# Antibody mutations at the interface with an MmcQ/YjbR family protein

The target was an MmcQ/YjbR family DNA-binding protein from Chloroflexota. Its site combined helical surfaces, bearing hydrophobic and acidic side chains, with adjoining loops and the N-terminus.

Target sequence: MSVLSIDDLREMCSALPRVTSDFPFDADTLVFRIHGKIFALMSVNPRGAPPSITLKCEPTFAEMLRSTYDAVTPGYHMNKRHWNSVVVDGTIPPPEIEDMIDHAYRQVLKSLPKSIRES

Starting antibody Fv: VH: EVQLVQSGAEVKKPGASVKVSCKASGYIFTNFIYHWVRQAPGQGLEWIGGIRLFFGTIKYRQKFQGRVTMTADTSTSTVYMELSSLRSEDTAVYYCARVDRIEEGGKTYWILDVWGQGTLVTVSS VL: DVQVTQSPSSLSASVGDRVTITCRSSQSLQYGENKNGLSWYLHKPGKAPQLLIYEASNRASGVPDRFSGSGSGTDFTLTISSLQPEDFATYYCMQNYRRVVTFGQGTKVEIK

The predicted pose of the binder on its target:
Amino acid sequence: MSVLSIDDLREMCSALPRVTSDFPFDADTLVFRIHGKIFALMSVNPRGAPPSITLKCEPTFAEMLRSTYDAVTPGYHMNKRHWNSVVVDGTIPPPEIEDMIDHAYRQVLKSLPKSIRES
Amino acid sequence: EVQLVQSGAEVKKPGASVKVSCKASGYIFTNFIYHWVRQAPGQGLEWIGGIRLFFGTIKYRQKFQGRVTMTADTSTSTVYMELSSLRSEDTAVYYCARVDRIEEGGKTYWILDVWGQGTLVTVSS
Amino acid sequence: DVQVTQSPSSLSASVGDRVTITCRSSQSLQYGENKNGLSWYLHKPGKAPQLLIYEASNRASGVPDRFSGSGSGTDFTLTISSLQPEDFATYYCMQNYRRVVTFGQGTKVEIK
Repeated sequence: MSVLSIDDLREMCSALPRVTSDFPFDADTLVFRIHGKIFALMSVNPRGAPPSITLKCEPTFAEMLRSTYDAVTPGYHMNKRHWNSVVVDGTIPPPEIEDMIDHAYRQVLKSLPKSIRES
Repeated sequence: EVQLVQSGAEVKKPGASVKVSCKASGYIFTNFIYHWVRQAPGQGLEWIGGIRLFFGTIKYRQKFQGRVTMTADTSTSTVYMELSSLRSEDTAVYYCARVDRIEEGGKTYWILDVWGQGTLVTVSS
Repeated sequence: DVQVTQSPSSLSASVGDRVTITCRSSQSLQYGENKNGLSWYLHKPGKAPQLLIYEASNRASGVPDRFSGSGSGTDFTLTISSLQPEDFATYYCMQNYRRVVTFGQGTKVEIK
């Protein structure tokens, strides 16, 4: 059954202002950055599994999302207080996933010095 | 049991601003998305924008970008829509609506189901 | 943005008639098995819109059996099997597949 694709998720992340991306860990793990800081990462080769994306999240919101959606779990290989992994298996509506991506971006953006945010 | 109660009708002159409130009653607070939709006389339903109460994350229809501001006050369970630089074509009934959670057949759905009563905004000279 | 287009724009019908309204999306709205970001609403002047069908084919609570929805992907249909006096209204499809929500232009169902 078709769900949001890897390419759809990449497009959602890349559409945010001044986002860059690279493969810093291996050939399969794509990270998205604003001013060098990672806000999202995903496997571009899920090997038959549903797509997933790991996203920065405010700790209180992270806990609430996990309690709301079975598809949301603590971030794999990331700080579990500030990161969630989201499986894109059709149980979460696409607009919710877009909101989570926007939140991740904004979390990292607001942690940057004002001079950098405004450049 | 959840209700959305909107502020009363407004009459405004062109160039003014209007701020419509939408108060949620009931217990459930978290993880809700609120939308604002309007209908001008003789026209169809038109989406204005949405706000996720929990994050405060916002998306507007491009047409309204720069003129609309959506906010929320979680302590009073109220969302707001402010539309500035009003024009006569902004005369409409403005609705707030909330995405709700539905459990059916072991599956969870998120649907736009709960609507406020509407607020008439009239813009005239 | 994702666009949805209804057909027809209006129709005249009698009580007891079968009514079919179609909605076509500019791109697929399917995001999972039997998951489509498409809903149908009924709207009467002076009242808030009323949800009839969610996720293309699921009847909302309290909606009579005569209302049914079908379709997947880009093509969707609302059917009223036997029109009743209270069904004369304007009907809208709505997509929420993305954060930008769009409504169809509406289909006005009038008494013949």

All structures and effects on binding were computed rather than measured. Residues were numbered sequentially along each chain. Each step mutated the template, meaning the best design up to that point.

## Step 1: heavy-chain R52H and F55E, light-chain Y31F

Together, heavy-chain R52H and F55E and light-chain Y31F were expected to reduce affinity greatly. In CDR-H2, R52 had formed a salt bridge with target E96, and F55 had rested against target F61, L65 and H103. In CDR-L1, Y31 had covered target G90, P93 and P94. The variant could not be placed reliably. Losing a positive charge and adding a negative one near an acidic helix was a plausible cause, but no mutation was isolated.

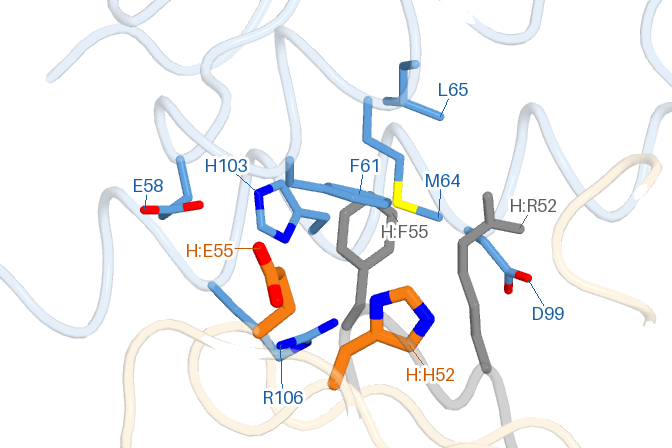
Heavy-chain F55E and R52H near target F61, L65, D99 and H103, with old side chains gray, new ones orange and target residues blue. In every panel, a dashed line is a polar contact in that particular model; only those that persist from model to model count as bonds in the text.

## Step 2: light-chain G32E

Light-chain G32E was expected to reduce affinity sharply. The glycine had shared a backbone-to-backbone hydrogen bond with target S2, whereas the variant had no dependable pose. Such a close approach may have left little room for a side chain.

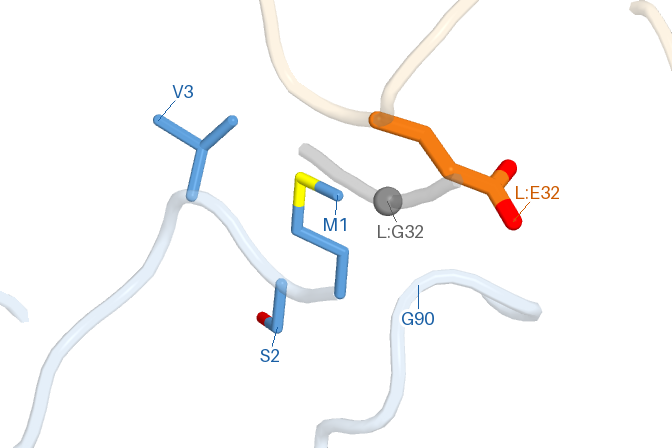
Light-chain G32E with target M1, S2, V3 and G90.

## Step 3: light-chain R98N

For light-chain R98N, a large reduction in affinity was predicted. This CDR-L3 arginine had lain against target E98 and formed a salt bridge with it. The new binding geometry was uncertain, but a short, neutral asparagine could not supply that charge pairing.

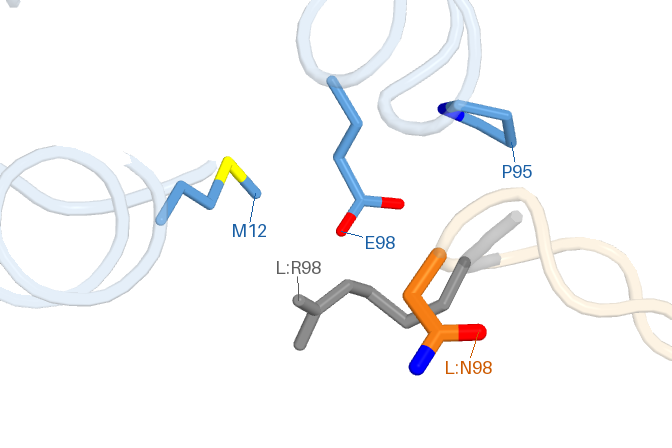
Light-chain R98N, overlaid on the template's pose, with target M12, P95 and E98.

## Step 4: light-chain R98F

Light-chain R98F was also expected to reduce affinity greatly. No reliable pose emerged. As neither a polar nor a bulky aromatic residue replaced arginine successfully, its charge and reach toward target E98 probably mattered. The starting design remained the template.

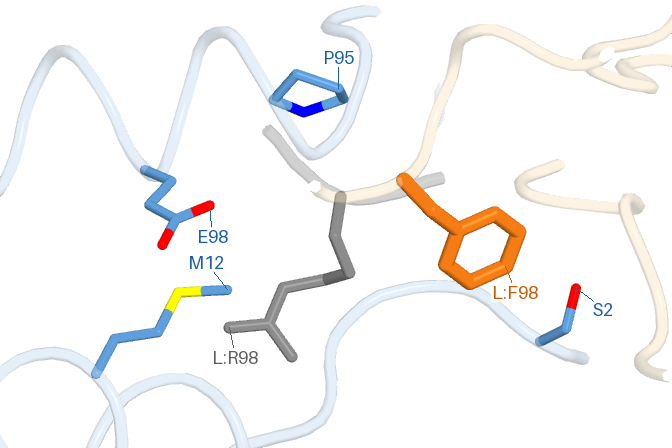
Light-chain R98F with target S2, M12, P95 and E98.

## Step 5: heavy-chain R101P

Heavy-chain R101P was expected to enhance affinity greatly, and the variant became the template. In CDR-H3, arginine had only grazed target T68, and proline only grazed target Y69 and E96. Elsewhere, heavy-chain Y109 and W110 gained contacts with target P93 and P95, respectively, and the heavy-chain F55 backbone hydrogen-bonded to target H103. Some contacts disappeared, including the bond between light-chain G32 and target S2. Proline may have acted indirectly by reshaping the loop.

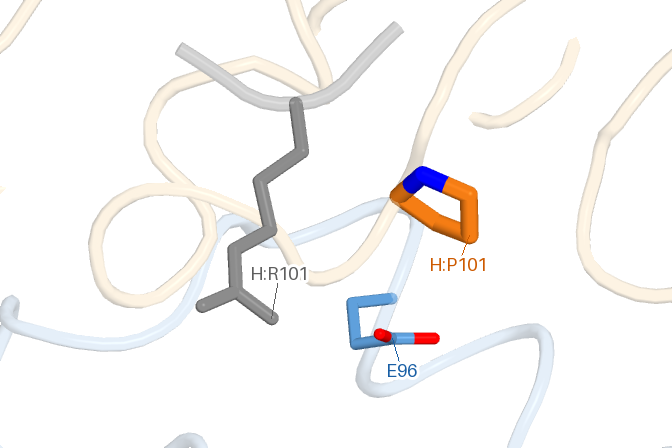
Heavy-chain R101P near target E96, with the old binder overlaid on the new pose.

## Step 6: light-chain K35R

Light-chain K35R sharply reduced the expected affinity. Both residues lightly brushed target G90 and T91, and arginine also reached P93. Those small local differences did not explain the result, although heavy-chain F55 and T57 lost interactions with target H103, and heavy-chain Y109 with target P93.

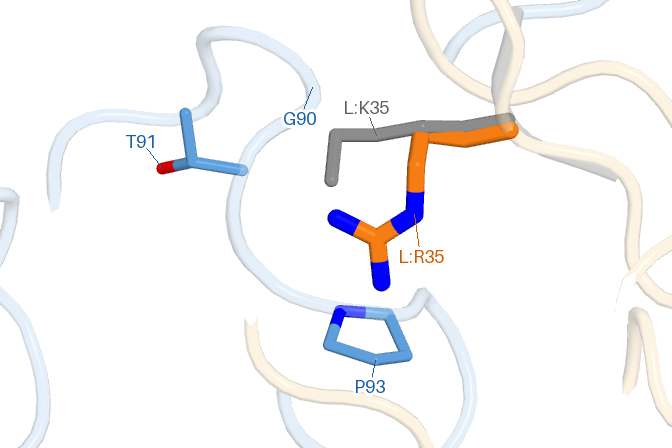
Light-chain K35R with target G90, T91 and P93.

## Step 7: heavy-chain R52N

With heavy-chain R52N, affinity was expected to fall steeply. Arginine had formed salt bridges with target E96 and D99, whereas asparagine contacted and hydrogen-bonded to D99 alone. Heavy-chain F55, Y109 and W110 also lost packing contacts, suggesting that this template relied on the arginine to stay well seated.

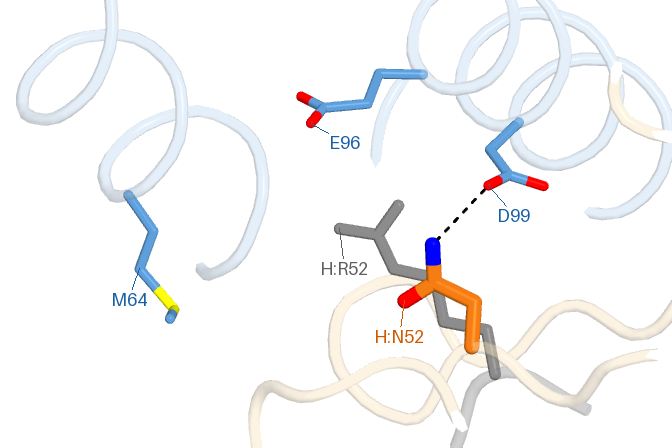
Heavy-chain R52N with target M64, E96 and D99.

## Step 8: heavy-chain W110L

Heavy-chain W110L was expected to reduce affinity substantially. Tryptophan had spanned target P93, P94 and P95; leucine kept P93 and P95 but met E96 in place of P94. Aromatic rings stack well against prolines, which may have favored tryptophan in this version of CDR-H3.

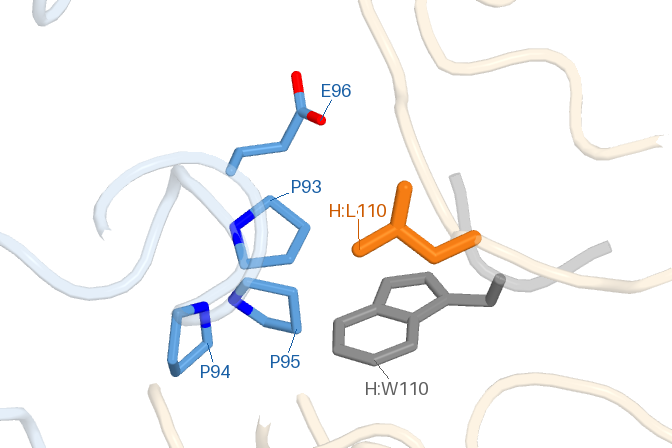
Heavy-chain W110L with target P93, P94, P95 and E96.

## Step 9: light-chain Y31Q

Light-chain Y31Q brought a large predicted reduction in affinity. Tyrosine had lain across target G90, I92, P93 and P94, and the variant lacked a trustworthy pose. Flexible, polar glutamine was probably a poor substitute for a flat ring on this largely nonpolar surface.

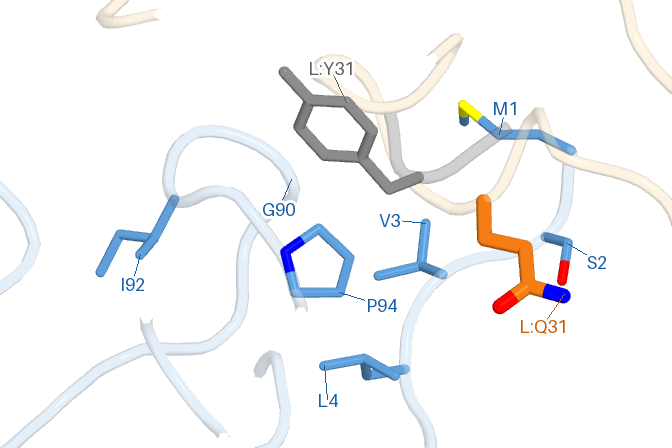
Light-chain Y31Q, overlaid on the template's pose, near target G90, I92 and P94.

## Step 10: light-chain G32E

Repeated on the template carrying heavy-chain P101, light-chain G32E was again expected to reduce affinity greatly. Glycine had only skimmed target M1, S2, V3 and G90, yet the variant could not be positioned with confidence. Its small size or backbone flexibility therefore seemed more important than its earlier hydrogen bond. The template still differed from the start only by heavy-chain R101P.

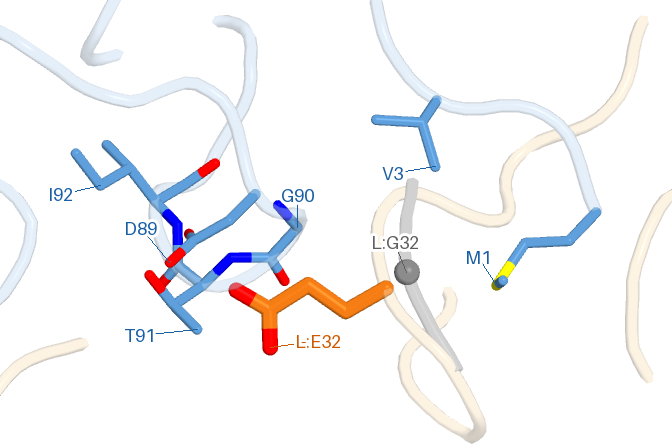
Light-chain G32E, overlaid on the template's pose, near target M1, V3, D89 and G90.

## Step 11: heavy-chain R52N, P101R and W110L

The combination of heavy-chain R52N, P101R and W110L was expected to enhance affinity and became the template. N52 hydrogen-bonded to target D99, L110 met target P93, P95 and E96, and the restored R101 formed a salt bridge with target E96. Heavy-chain F54 and K107 gained contacts with target L65 and T91, respectively, while contacts with target H103 were lost.

R52N and W110L had each been unfavorable alongside P101, so the effects depended on context. R101 may have taken over the pairing with target E96 from R52, with the smaller leucine allowing access, but the individual contributions were not separated.

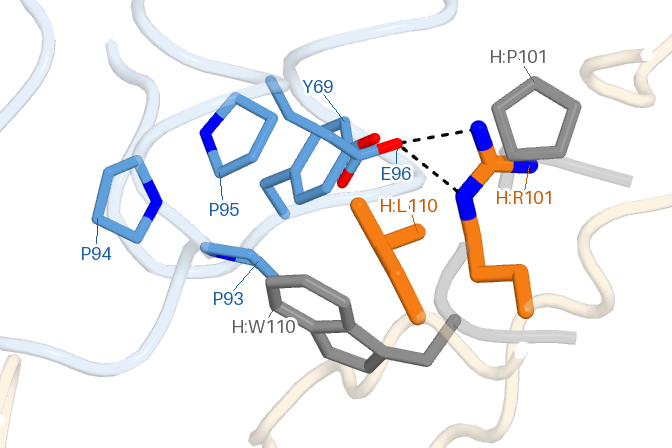
Heavy-chain W110L and P101R with target Y69, P93, P94, P95 and E96.

## Step 12: heavy-chain F54I, light-chain R99H

Pairing heavy-chain F54I with light-chain R99H was expected to reduce affinity greatly. F54 had nestled against target F61, M64 and L65, whereas isoleucine scarcely reached the first two. Histidine kept contacts with target P95 and E98 and hydrogen-bonded to D99, but lacked the arginine's salt bridges to target D99 and D102. Either loss could have accounted for the result.

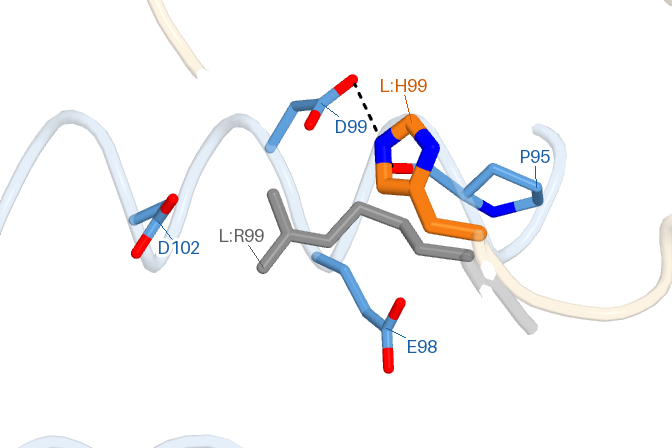
Light-chain R99H with target P95, E98, D99 and D102.

## Step 13: heavy-chain L110I and L112T

Heavy-chain L110I and L112T left the expected affinity about the same and were not retained. Like leucine, I110 contacted target P93, P95 and E96, and neither residue at position 112 engaged the target consistently. Position 110 appeared to tolerate either aliphatic shape.

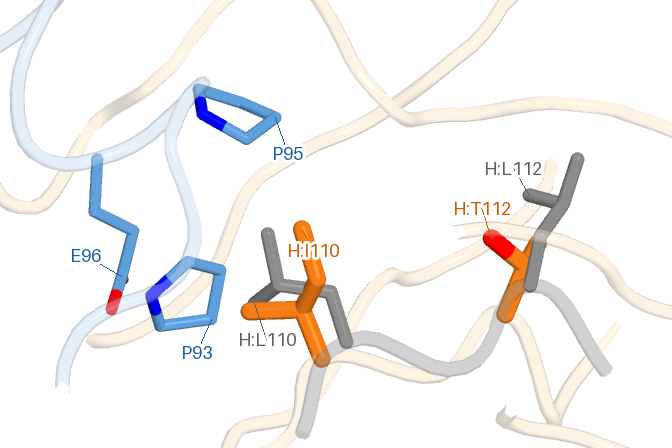
Heavy-chain L110I and L112T with target P93, P95 and E96.

## Step 14: heavy-chain F55Y, light-chain K35R

Heavy-chain F55Y with light-chain K35R was expected to enhance affinity, and both entered the template. Tyrosine preserved the ring's contacts with target F61, L65, E96, D99 and M100, and added contact with H103 and a hydrogen bond to E96. Its backbone hydrogen bond moved from target R106 to H103. Light-chain R35, like the lysine, bonded to the backbone of target G90. The new hydroxyl offered a plausible explanation, though neither mutation was tested alone on this template.

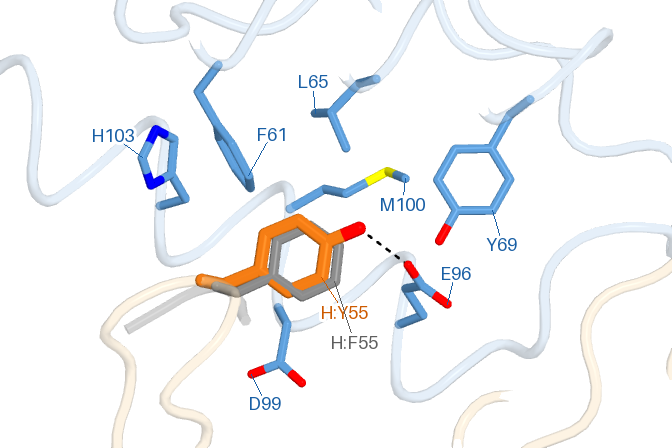
Heavy-chain F55Y among target F61, L65, E96, M100 and H103.

## Step 15: light-chain E33K

For light-chain E33K, no appreciable change in affinity was predicted, and the template was kept. Glutamate had touched target M1, while lysine made no persistent contact, suggesting that this interaction contributed little.

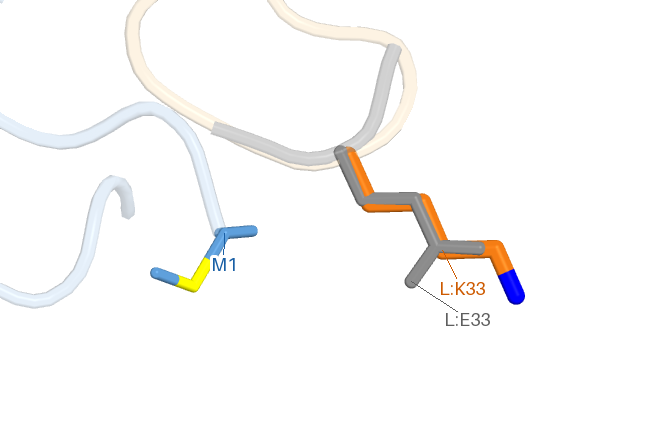
Light-chain E33K beside target M1.

## The final design and what the predictions favored

The best design came from step 14 and carried heavy-chain R52N, F55Y and W110L and light-chain K35R. Its predicted affinity was greatly enhanced over the start, and its interface was modelled with confidence.

Final sequence: VH: EVQLVQSGAEVKKPGASVKVSCKASGYIFTNFIYHWVRQAPGQGLEWIGGINLFYGTIKYRQKFQGRVTMTADTSTSTVYMELSSLRSEDTAVYYCARVDRIEEGGKTYLILDVWGQGTLVTVSS VL: DVQVTQSPSSLSASVGDRVTITCRSSQSLQYGENRNGLSWYLHKPGKAPQLLIYEASNRASGVPDRFSGSGSGTDFTLTISSLQPEDFATYYCMQNYRRVVTFGQGTKVEIK

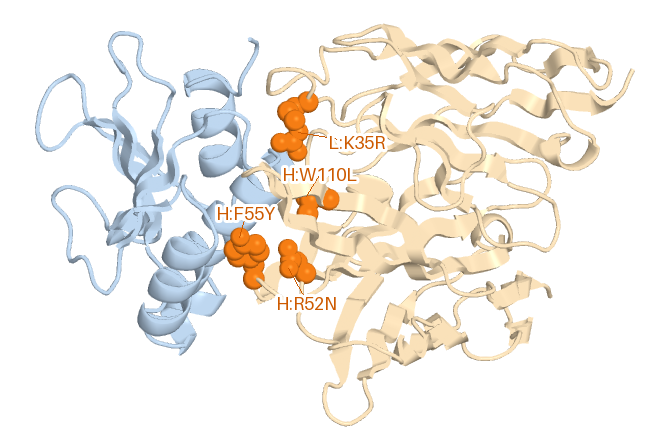
The final complex, with the target pale blue, the binder pale orange and side chains that differ from the start as orange spheres.

The predictions favored long, positive side chains facing the acidic helix: light-chain R98 paired with target E98 and nearby E11, and light-chain R99 with target D99 and D102. Aromatic rings were preferred at heavy-chain 54 and 55, against the hydrophobic patch around target F61 and L65, and at light-chain 31, against target P93 and P94. Glycine was favored at light-chain 32, beside the target's N-terminus.

Heavy-chain 52, 101 and 110 were best treated as a set. P101 called for R52 and W110, while the better arrangement combined N52, R101 and an aliphatic residue at 110. Light-chain R35 was likewise favored only in combination, whereas light-chain 33 and heavy-chain 112 appeared tolerant. The predictions argued against removing the CDR-L3 arginines, replacing the rings at heavy-chain 54 and 55 or light-chain 31 with nonaromatic residues, and placing glutamate at light-chain 32, although heavy-chain 54 and 55 and light-chain 99 were changed only alongside other positions.